The target is heat shock protein HspQ from Alphaproteobacteria.

Target sequence: MQFSETKFYIGQIINHKRFNYRGVIIDVDLSYSGTEEWYLKMAKSKPSKEQPWYYVIVNNSEIETYVAESNINIDRTGLPINHPQIYTYFDDLTSEGYILKNNNLT

Starting antibody Fv, numbered sequentially along each chain: VH: EVQLVESGGGLVQPGGSLRLSCAASGFTSGYYFMHWVRQAPGKGLEWLGEILMVDGSTDYADSVKGRFTISADTSKNTAYLQMNSLRAEDTAVYYCARDVMYRLQIIIKYWGQGTLVTVSS VL: DIQMTQSPSSLSASVGDRVTITCRASQDVYNYLAWYQQKPGKAPKLLIYSASTLESGVPSRFSGSGSGTDFTLTISSLQPEDFATYYCQQYLGLRLTFGQGTKVEIK

Predicted structure:
């Protein structure tokens, strides 16, 4: 089942195990969907392409990046994410992370 | 506000060496590439190489591989270009440039003002 | 490395003209294509990324189109501040490459 195969959720604040940045998940692919060139350039630990990969906006930056599930820890600080797009994706921060913005335009 | 400031340009004789610096401000994360790009007088832009600031990994254009070395001090948000065995054709304005990452897109967005390197007898 | 070929190398145009610049990649770069503007004595400025996405703050008279190997930058109504040199740049490959540039001059 597609939903049951992911460890993390959209709006969850996370920490990258290798590069030690904080961020919040904005989207997910059930398997790697990037190019081979991106993988060779960015995926330094060579994590499996056969796991969930998450789109993440990175704290204290304008960066949106792509992270394998195996490289993610849960953020335990609960501190806000400082990013110019944070309120494009989310409403307020809660104890469970950021809440997806209710957008009636579909 | 992101700012990039190059320094270290000047006049150098053929066969000489020079080190350029590029200081970045406006971020606390090293999760970006710093790039070096040069432009010879009256010519186009030439990408020379890059460094991922967080881990120091590099790549180079064939034209400078073996002669130029890119390094970084992430505690200072500063990248360096060490240029050795300089030749007259290395005369150019040298830019540092920084990318941004938009999902799977890695795009050069911020540029320094450039620093002139002149290689002449 | 992926070679980028721009045409024309230069052109002359008047204020108000529609200007079209083309860029061809030696292999498929999908939509990993950016356009830069450079004025004399200044650093390049990002105009367009992902082939057709306009960078924030860039006037809407600039547009990009194409995918794969053939790309076009269009200025719908040339303004005095648009006289500059324009570069395409691919960022699919491990190594980045620029086109040779197109100089847009006043007629």
């Amino acid at each position: 089942m597609q939903f049951s195969e992911t460890k993390f959720y959209i709006g969850q604040i996370i920490n990258h195990k290798r590069f030690n940045y904080r961020g919040v998940i904005i989207d997910v692919d059930l398997s790697y969907s990037g190019t081979e060139e991106w993988y060779l350039k960015m995926a330094k630990s060579k994590p499996s392409k056969e796991q969930p990969w998450y789109y993440v906006i990175v704290n204290n930056s304008e960066i949106e990046t792509y992270v394998a599930e195996s490289n993610i820890n849960i953020d335990r600080t609960g501190l806000p994410i400082n990013h110019p797009q944070i309120y494009t994706y989310f409403d307020d921060l809660t104890s469970e992370g950021y809440i997806l913005k209710n957008n009636n335009l579909t | 506000e992101v700012q990039l400031v190059e320094s270290g340009g000047g006049l150098v004789q053929p066969g000489g060496s020079l080190r350029l610096s590029c200081a970045a401000s406006g971020f606390t994360s090293g999760y970006y590439f710093m790039h070096w790009v040069r432009q010879a007088p009256g010519k186009g832009l030439e990408w020379l190489g890059e460094i991922l600031m967080v881990d120091g990994s590099t790549d180079y254009a064939d034209s400078v591989k073996g002669r130029f070395t890119i390094s970084a001090d992430t505690s200072k948000n500063t990248a360096y270009l060490q240029m050795n065995s300089l030749r007259a054709e290395d005369t150019a304005v040298y830019y540092c440039a920084r990318d941004v990452m938009y999902r799977l897109q890695i795009i050069i967005k911020y540029w320094g003002q450039g620093t002139l390197v002149t290689v002449s007898s | 490395d992926i070679q980028m070929t721009q045409s024309p190398s230069s052109l002359s145009a008047s204020v108000g003209d529609r200007v079209t610049i083309t860029c061809r990649a030696s292999q498929d770069v999908y939509n990993y294509l950016a356009w830069y503007q450079q004025k004399p004595g200044k650093a390049p400025k990002l105009l367009i990324y992902s082939a057709s996405t306009l960078e924030s703050g860039v006037p809407s008279r600039f547009s990009g189109s194409g995918s794969g190997t053939d790309f076009t930058l269009t200025i719908s109504s040339l303004q005095p501040e648009d006289f500059a040199t324009y570069y395409c740049q691919q960022y699919l490959g491990l190594r980045l490459t620029f086109g040779q540039g197109t100089k847009v001059e006043i007629k």

All structures and changes in binding here are computed predictions, not measurements.

## Candidate 1

Problem: The parent, the best design so far, is initially the starting Fv. How do VH L104M and I106F, both in CDR-H3, affect it?

Solution: Predicted binding is greatly reduced, and the parent stays. VH L104 normally packs against target G34, W38 and Y66, and VH I106 against target W38 and M42. The candidate cannot be placed reliably. This hydrophobic patch may favor branched aliphatic side chains, but neither mutation is tested alone.

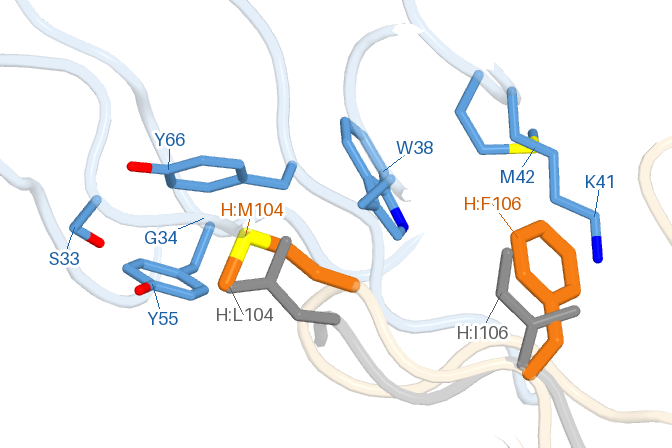
VH L104M and I106F near target W38, M42 and Y66, with old side chains gray, new ones orange and target residues blue. Throughout, dashed lines are the polar contacts of just the one model drawn; a bond that most other predictions lack is treated as absent in the text.

## Candidate 2

Problem: What follows from VH D55G with VL L94P?

Solution: The candidate is expected to be a weaker binder and is dropped. VH D55 only grazes target F19 and K44, and glycine makes no lasting contact. VL L94 rests on target E37, whereas proline merely brushes target K41. Packing gained elsewhere apparently does not compensate.

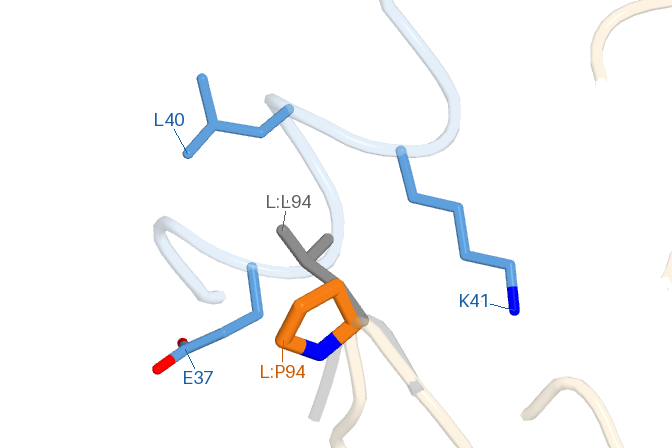
VL L94P beside target E37, L40 and K41.

## Candidate 3

Problem: Does VH T28Q, in CDR-H1, make a difference?

Solution: Predicted binding is essentially unchanged, so the parent stays. Threonine and glutamine both just skim target N60, suggesting that this position contributes little.

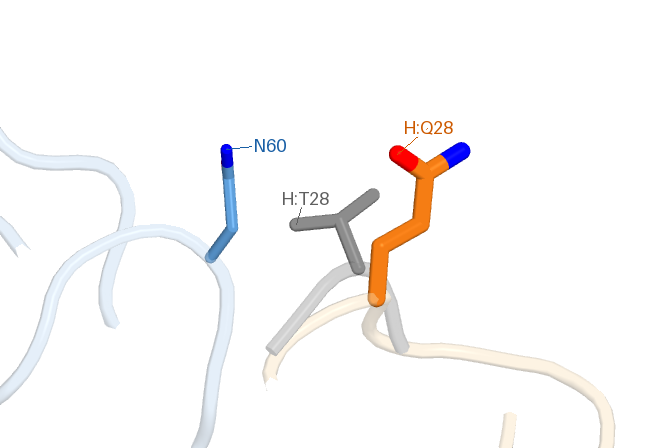
VH T28Q beside target N60.

## Candidate 4

Problem: How does VH M101Y with VL L92H fare?

Solution: Predicted binding is reduced, and neither is kept. Like methionine, VH Y101 packs on target M42 and I63 and forms a backbone hydrogen bond with target E64. VL H92 retains leucine's packing on target E37 and adds a hydrogen bond to it. These contacts do not explain the decline.

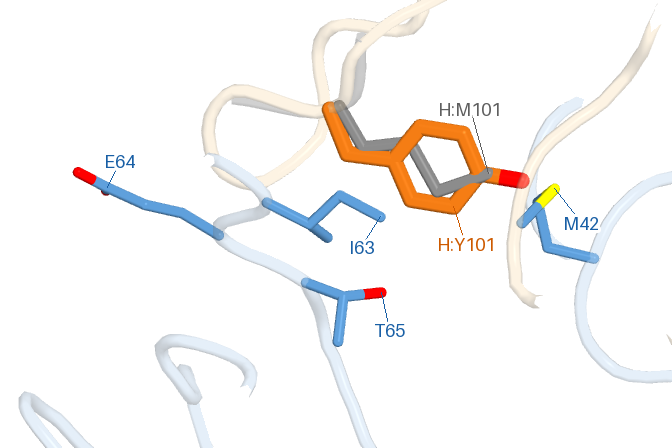
VH M101Y near target M42, I63 and E64.

## Candidate 5

Problem: What does VH E50L, in CDR-H2, do?

Solution: A much weaker binder is expected, and the parent stays. VH E50 forms a salt bridge with target K41, which uncharged leucine cannot replace, and no dependable binding pose emerges. Since this is the only mutation, the charge pair is probably an anchor.

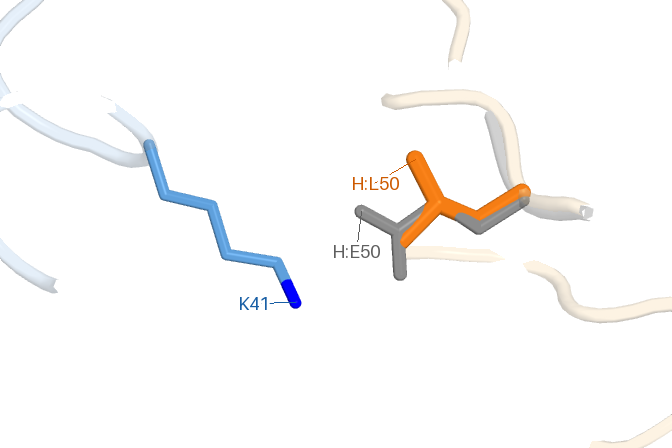
VH E50L beside target K41, with the candidate overlaid on the parent's pose.

## Candidate 6

Problem: What is the effect of VH G30F and L52F?

Solution: Predicted binding is improved, and this becomes the parent. VH L52 hardly reaches target K44, whereas phenylalanine packs against both K44 and target F19. A broad ring plausibly suits an aromatic neighbor and lysine's hydrocarbon stem. VH position 30 has no stable contact before or after. The contacts point to VH F52, though the pair is not separated.

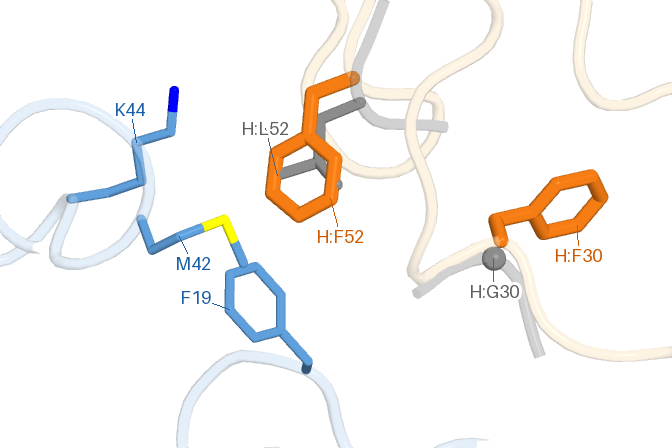
VH L52F and G30F with target F19, M42 and K44.

## Candidate 7

Problem: How does VH S29Y, in CDR-H1, compare with the parent?

Solution: It is expected to be a stronger binder and is carried forward. Serine scarcely meets target I63, while tyrosine lies against target S61 and I63, probably covering surface that serine cannot reach. Elsewhere, VH R98 gains a salt bridge with target E62, although VH Y31 loses a hydrogen bond to target T65 and VH I106 leaves target W38.

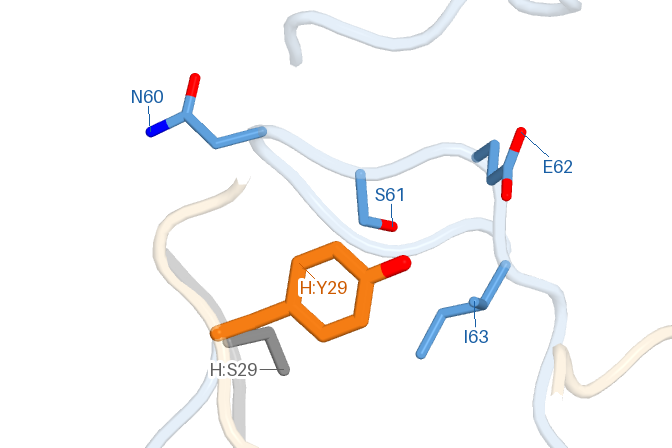
VH S29Y near target S61 and I63.

## Candidate 8

Problem: What happens with VH Y29P, F33L and R103K plus VL L92I?

Solution: Predicted binding is sharply reduced, and all are discarded. In the parent, VH Y29 packs on target S61 and I63, VH F33 on target K41 and M42, and VL L92 on target T35 and E37. VH R103 forms salt bridges with target D27 and E64. Losing two rings may matter, but the candidate has no trustworthy pose and the blame cannot be divided.

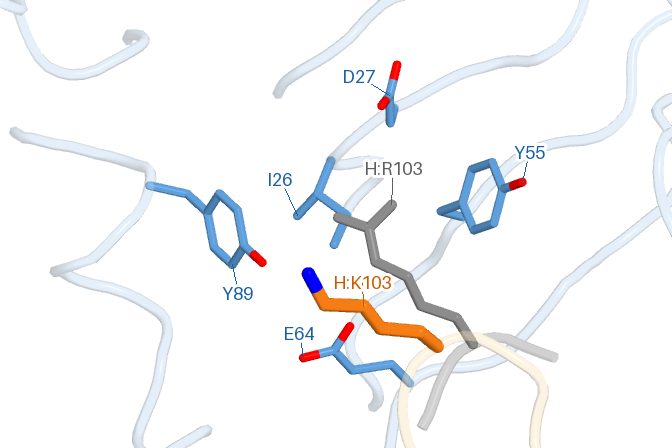
VH R103K near target D27, Y55 and E64, with the candidate overlaid on the parent's pose.

## Candidate 9

Problem: What does VH I106P do on its own?

Solution: The result is a far weaker predicted binder, so the parent stays. Isoleucine packs on target M42, while proline holds no steady contact. VH L104 gains a backbone hydrogen bond to target W38 but leaves target G34, and packing on target Y21 and T35 also disappears. Proline's constrained backbone may reshape CDR-H3, spreading the loss beyond one side chain.

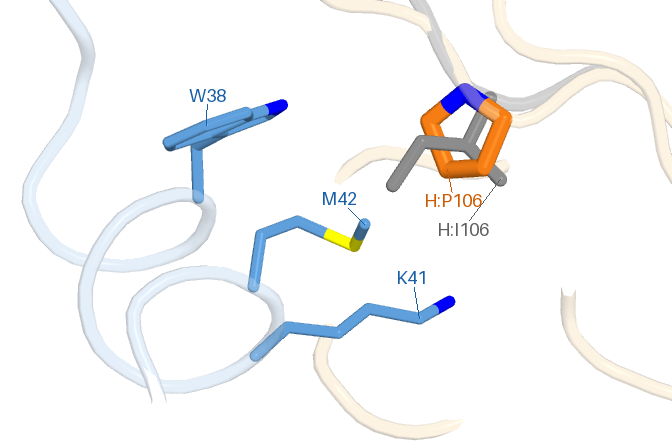
VH I106P near target W38, K41 and M42.

## Candidate 10

Problem: How do VH F33Y and I106F perform together?

Solution: Predicted binding is greatly reduced, and the pair is dropped. VH Y33 still packs on target K41 and M42, and VH F106 on target M42, but packing by other residues on target G34, T35 and K41 is lost. The extra bulk may displace neighbors. Both candidates carrying VH I106F fare badly, which implicates it without isolating it.

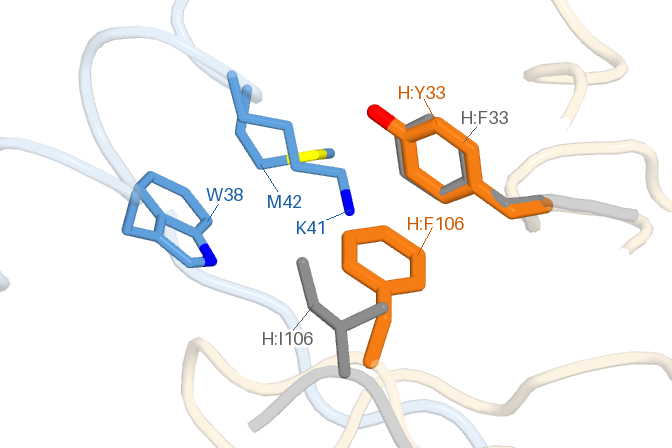
VH F33Y and I106F near target W38, K41 and M42.

## Candidate 11

Problem: What comes of VH F33V, D55F and L104Y with VL L94W?

Solution: This is expected to be a much weaker binder, and the parent stays. No reliable pose is found. VH D55 by now forms a salt bridge with target K44, which phenylalanine cannot make. VH F33 shrinks where it meets target K41 and M42, while larger rings replace VH L104 by target W38 and VL L94 by target K41. Any of these could contribute.

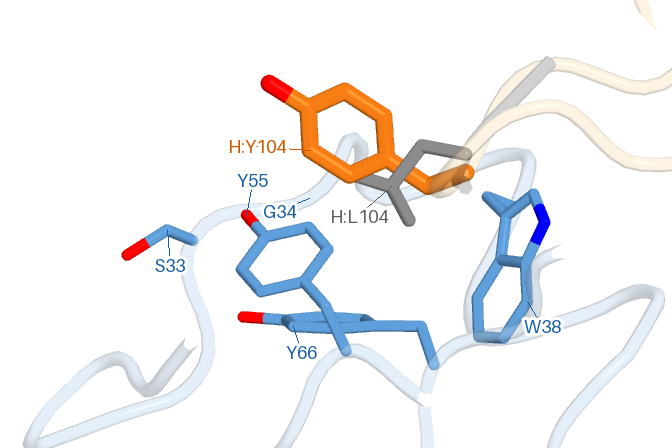
VH L104Y near target G34, W38 and Y66.

## Candidate 12

Problem: What is the outcome of VH Y31L, Y102L and R103G with VL G93S?

Solution: Predicted binding is improved, making this the new parent. VH L31 keeps tyrosine's packing on target F19, Y21 and I63 but gives up M42 and T65. VH position 102 only grazes target E62 and E64 either way. VH G103 loses arginine's salt bridges to target D27 and E64 and its packing on target Y55, yet keeps the backbone hydrogen bond to E64.

VL S93 adds a hydrogen bond to target E37 where glycine had no steady contact. VH F30 now reaches target F19, and VH D59 pairs with target K41, though near the like-charged target E37. These gains may outweigh the losses, but no single mutation can be credited.

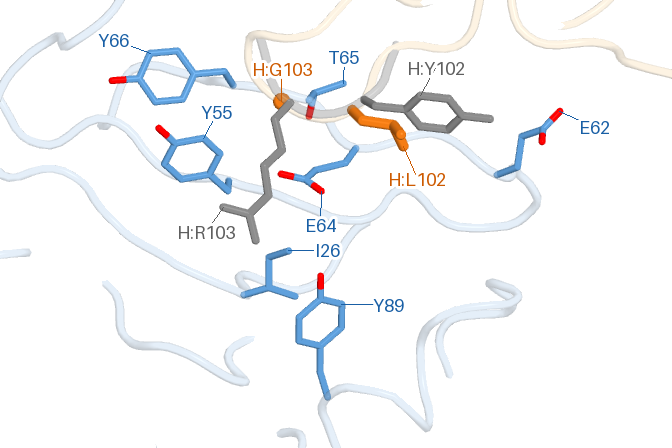
VH R103G and Y102L near target Y55, E62 and E64.

## Candidate 13

Problem: Does VH K109R alter the prediction?

Solution: Predicted binding is about the same, and lysine stays. Both residues form a salt bridge with target E62, so either positive side chain seems to serve. The hydrogen bond from VL S93 to target E37 disappears without evident cost.

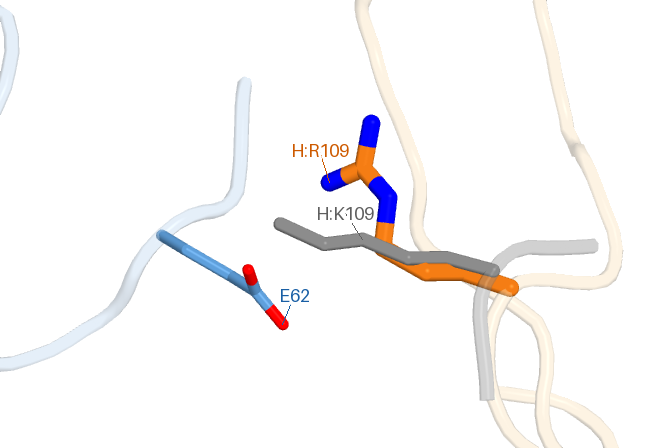
VH K109R beside target E62.

## Candidate 14

Problem: How do VH Y29F, F30L, F52L and M101G change things?

Solution: Predicted binding is heavily reduced, and none is kept. VH F29 packs on target S61, as tyrosine does, and also on I63. However, VH L30 loses target F19, and VH L52 only brushes target K44 where phenylalanine covers K44 and M42. VH G101 gives up packing on target M42 and the backbone bond to target E64, both of which pass to VH L102. Shrinking three hydrophobic side chains probably leaves the interface underfilled.

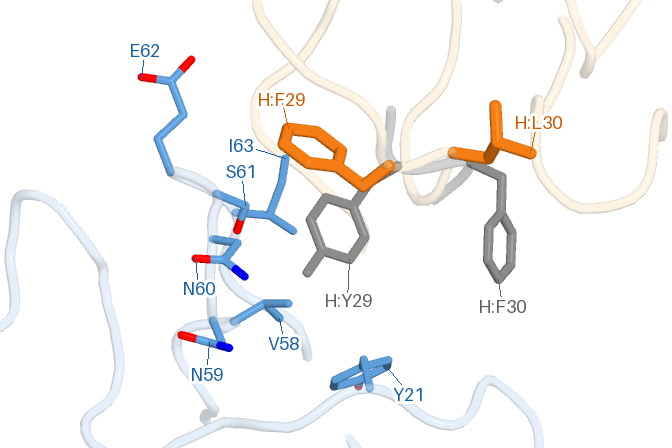
VH Y29F and F30L near target Y21, S61 and I63.

## Candidate 15

Problem: What results from VH Y29N, D59E, V100Y and K109V?

Solution: A weaker binder is expected, so the parent stays. VH N29 barely reaches target S61, on which tyrosine packs. VH E59 loses aspartate's salt bridge with target K41 despite having the same charge. VH Y100 packs on target I63 instead of E62, while VH V109 loses its salt bridge and VH Y110 its hydrogen bond to that glutamate. Abandoning target E62 is a plausible cost, though not an isolated one.

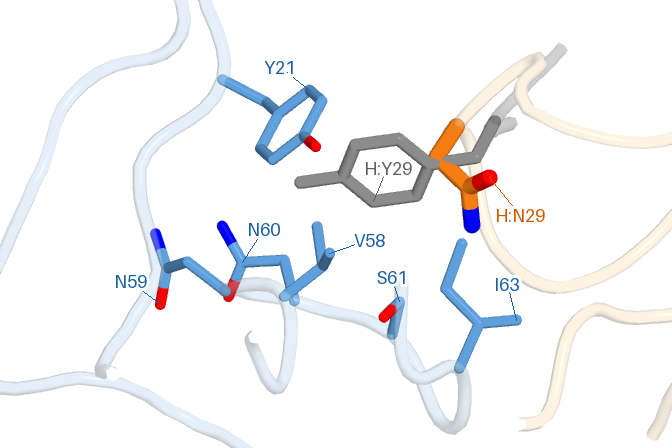
VH Y29N near target S61 and I63.

## What the target favors

The best design is candidate 12, which is expected to be a much stronger binder than the start. It carries VH S29Y, G30F, Y31L, L52F, Y102L and R103G, and VL G93S.

Final sequence: VH: EVQLVESGGGLVQPGGSLRLSCAASGFTYFLYFMHWVRQAPGKGLEWLGEIFMVDGSTDYADSVKGRFTISADTSKNTAYLQMNSLRAEDTAVYYCARDVMLGLQIIIKYWGQGTLVTVSS VL: DIQMTQSPSSLSASVGDRVTITCRASQDVYNYLAWYQQKPGKAPKLLIYSASTLESGVPSRFSGSGSGTDFTLTISSLQPEDFATYYCQQYLSLRLTFGQGTKVEIK

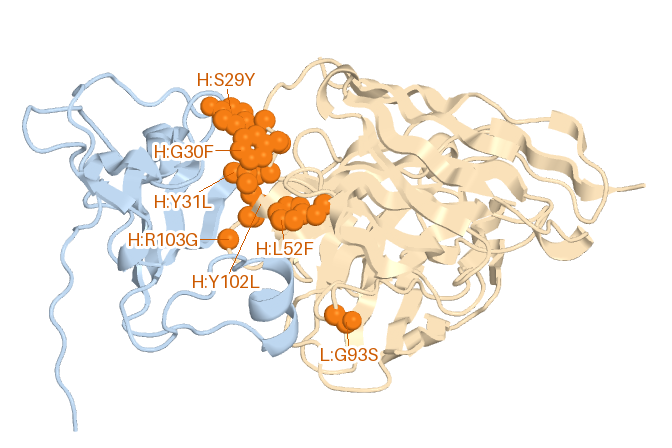
The final complex, with the target pale blue, the binder pale orange and side chains that differ from the start as orange spheres.

The predictions favor hydrophobic cover for target F19, Y21, W38, M42 and I63, supplied by VH F30, L31, F33, F52, V54, M101, L104 and I106, with a ring at VH 29 against target S61. Single mutations give the clearest support to VH Y29, I106 and E50.

Around that core, the models favor acidic partners for the target's lysines: VH E50 and D59 for K41, and VH D55 for K44. Target E62 takes lysine or arginine at VH 109 and a hydrogen bond from VH Y110. Target E64 pairs with the backbone of VH 101 and 103, and arginine at 103 appears dispensable. VL S93 and L94 meet target E37.

The predictions argue against removing the charge at VH 50 or placing proline at VH 106. Less certainly, since these mutations come in groups, they disfavor replacing VH F33 or L104, putting a ring at VH 106, and shrinking several hydrophobic contacts at once.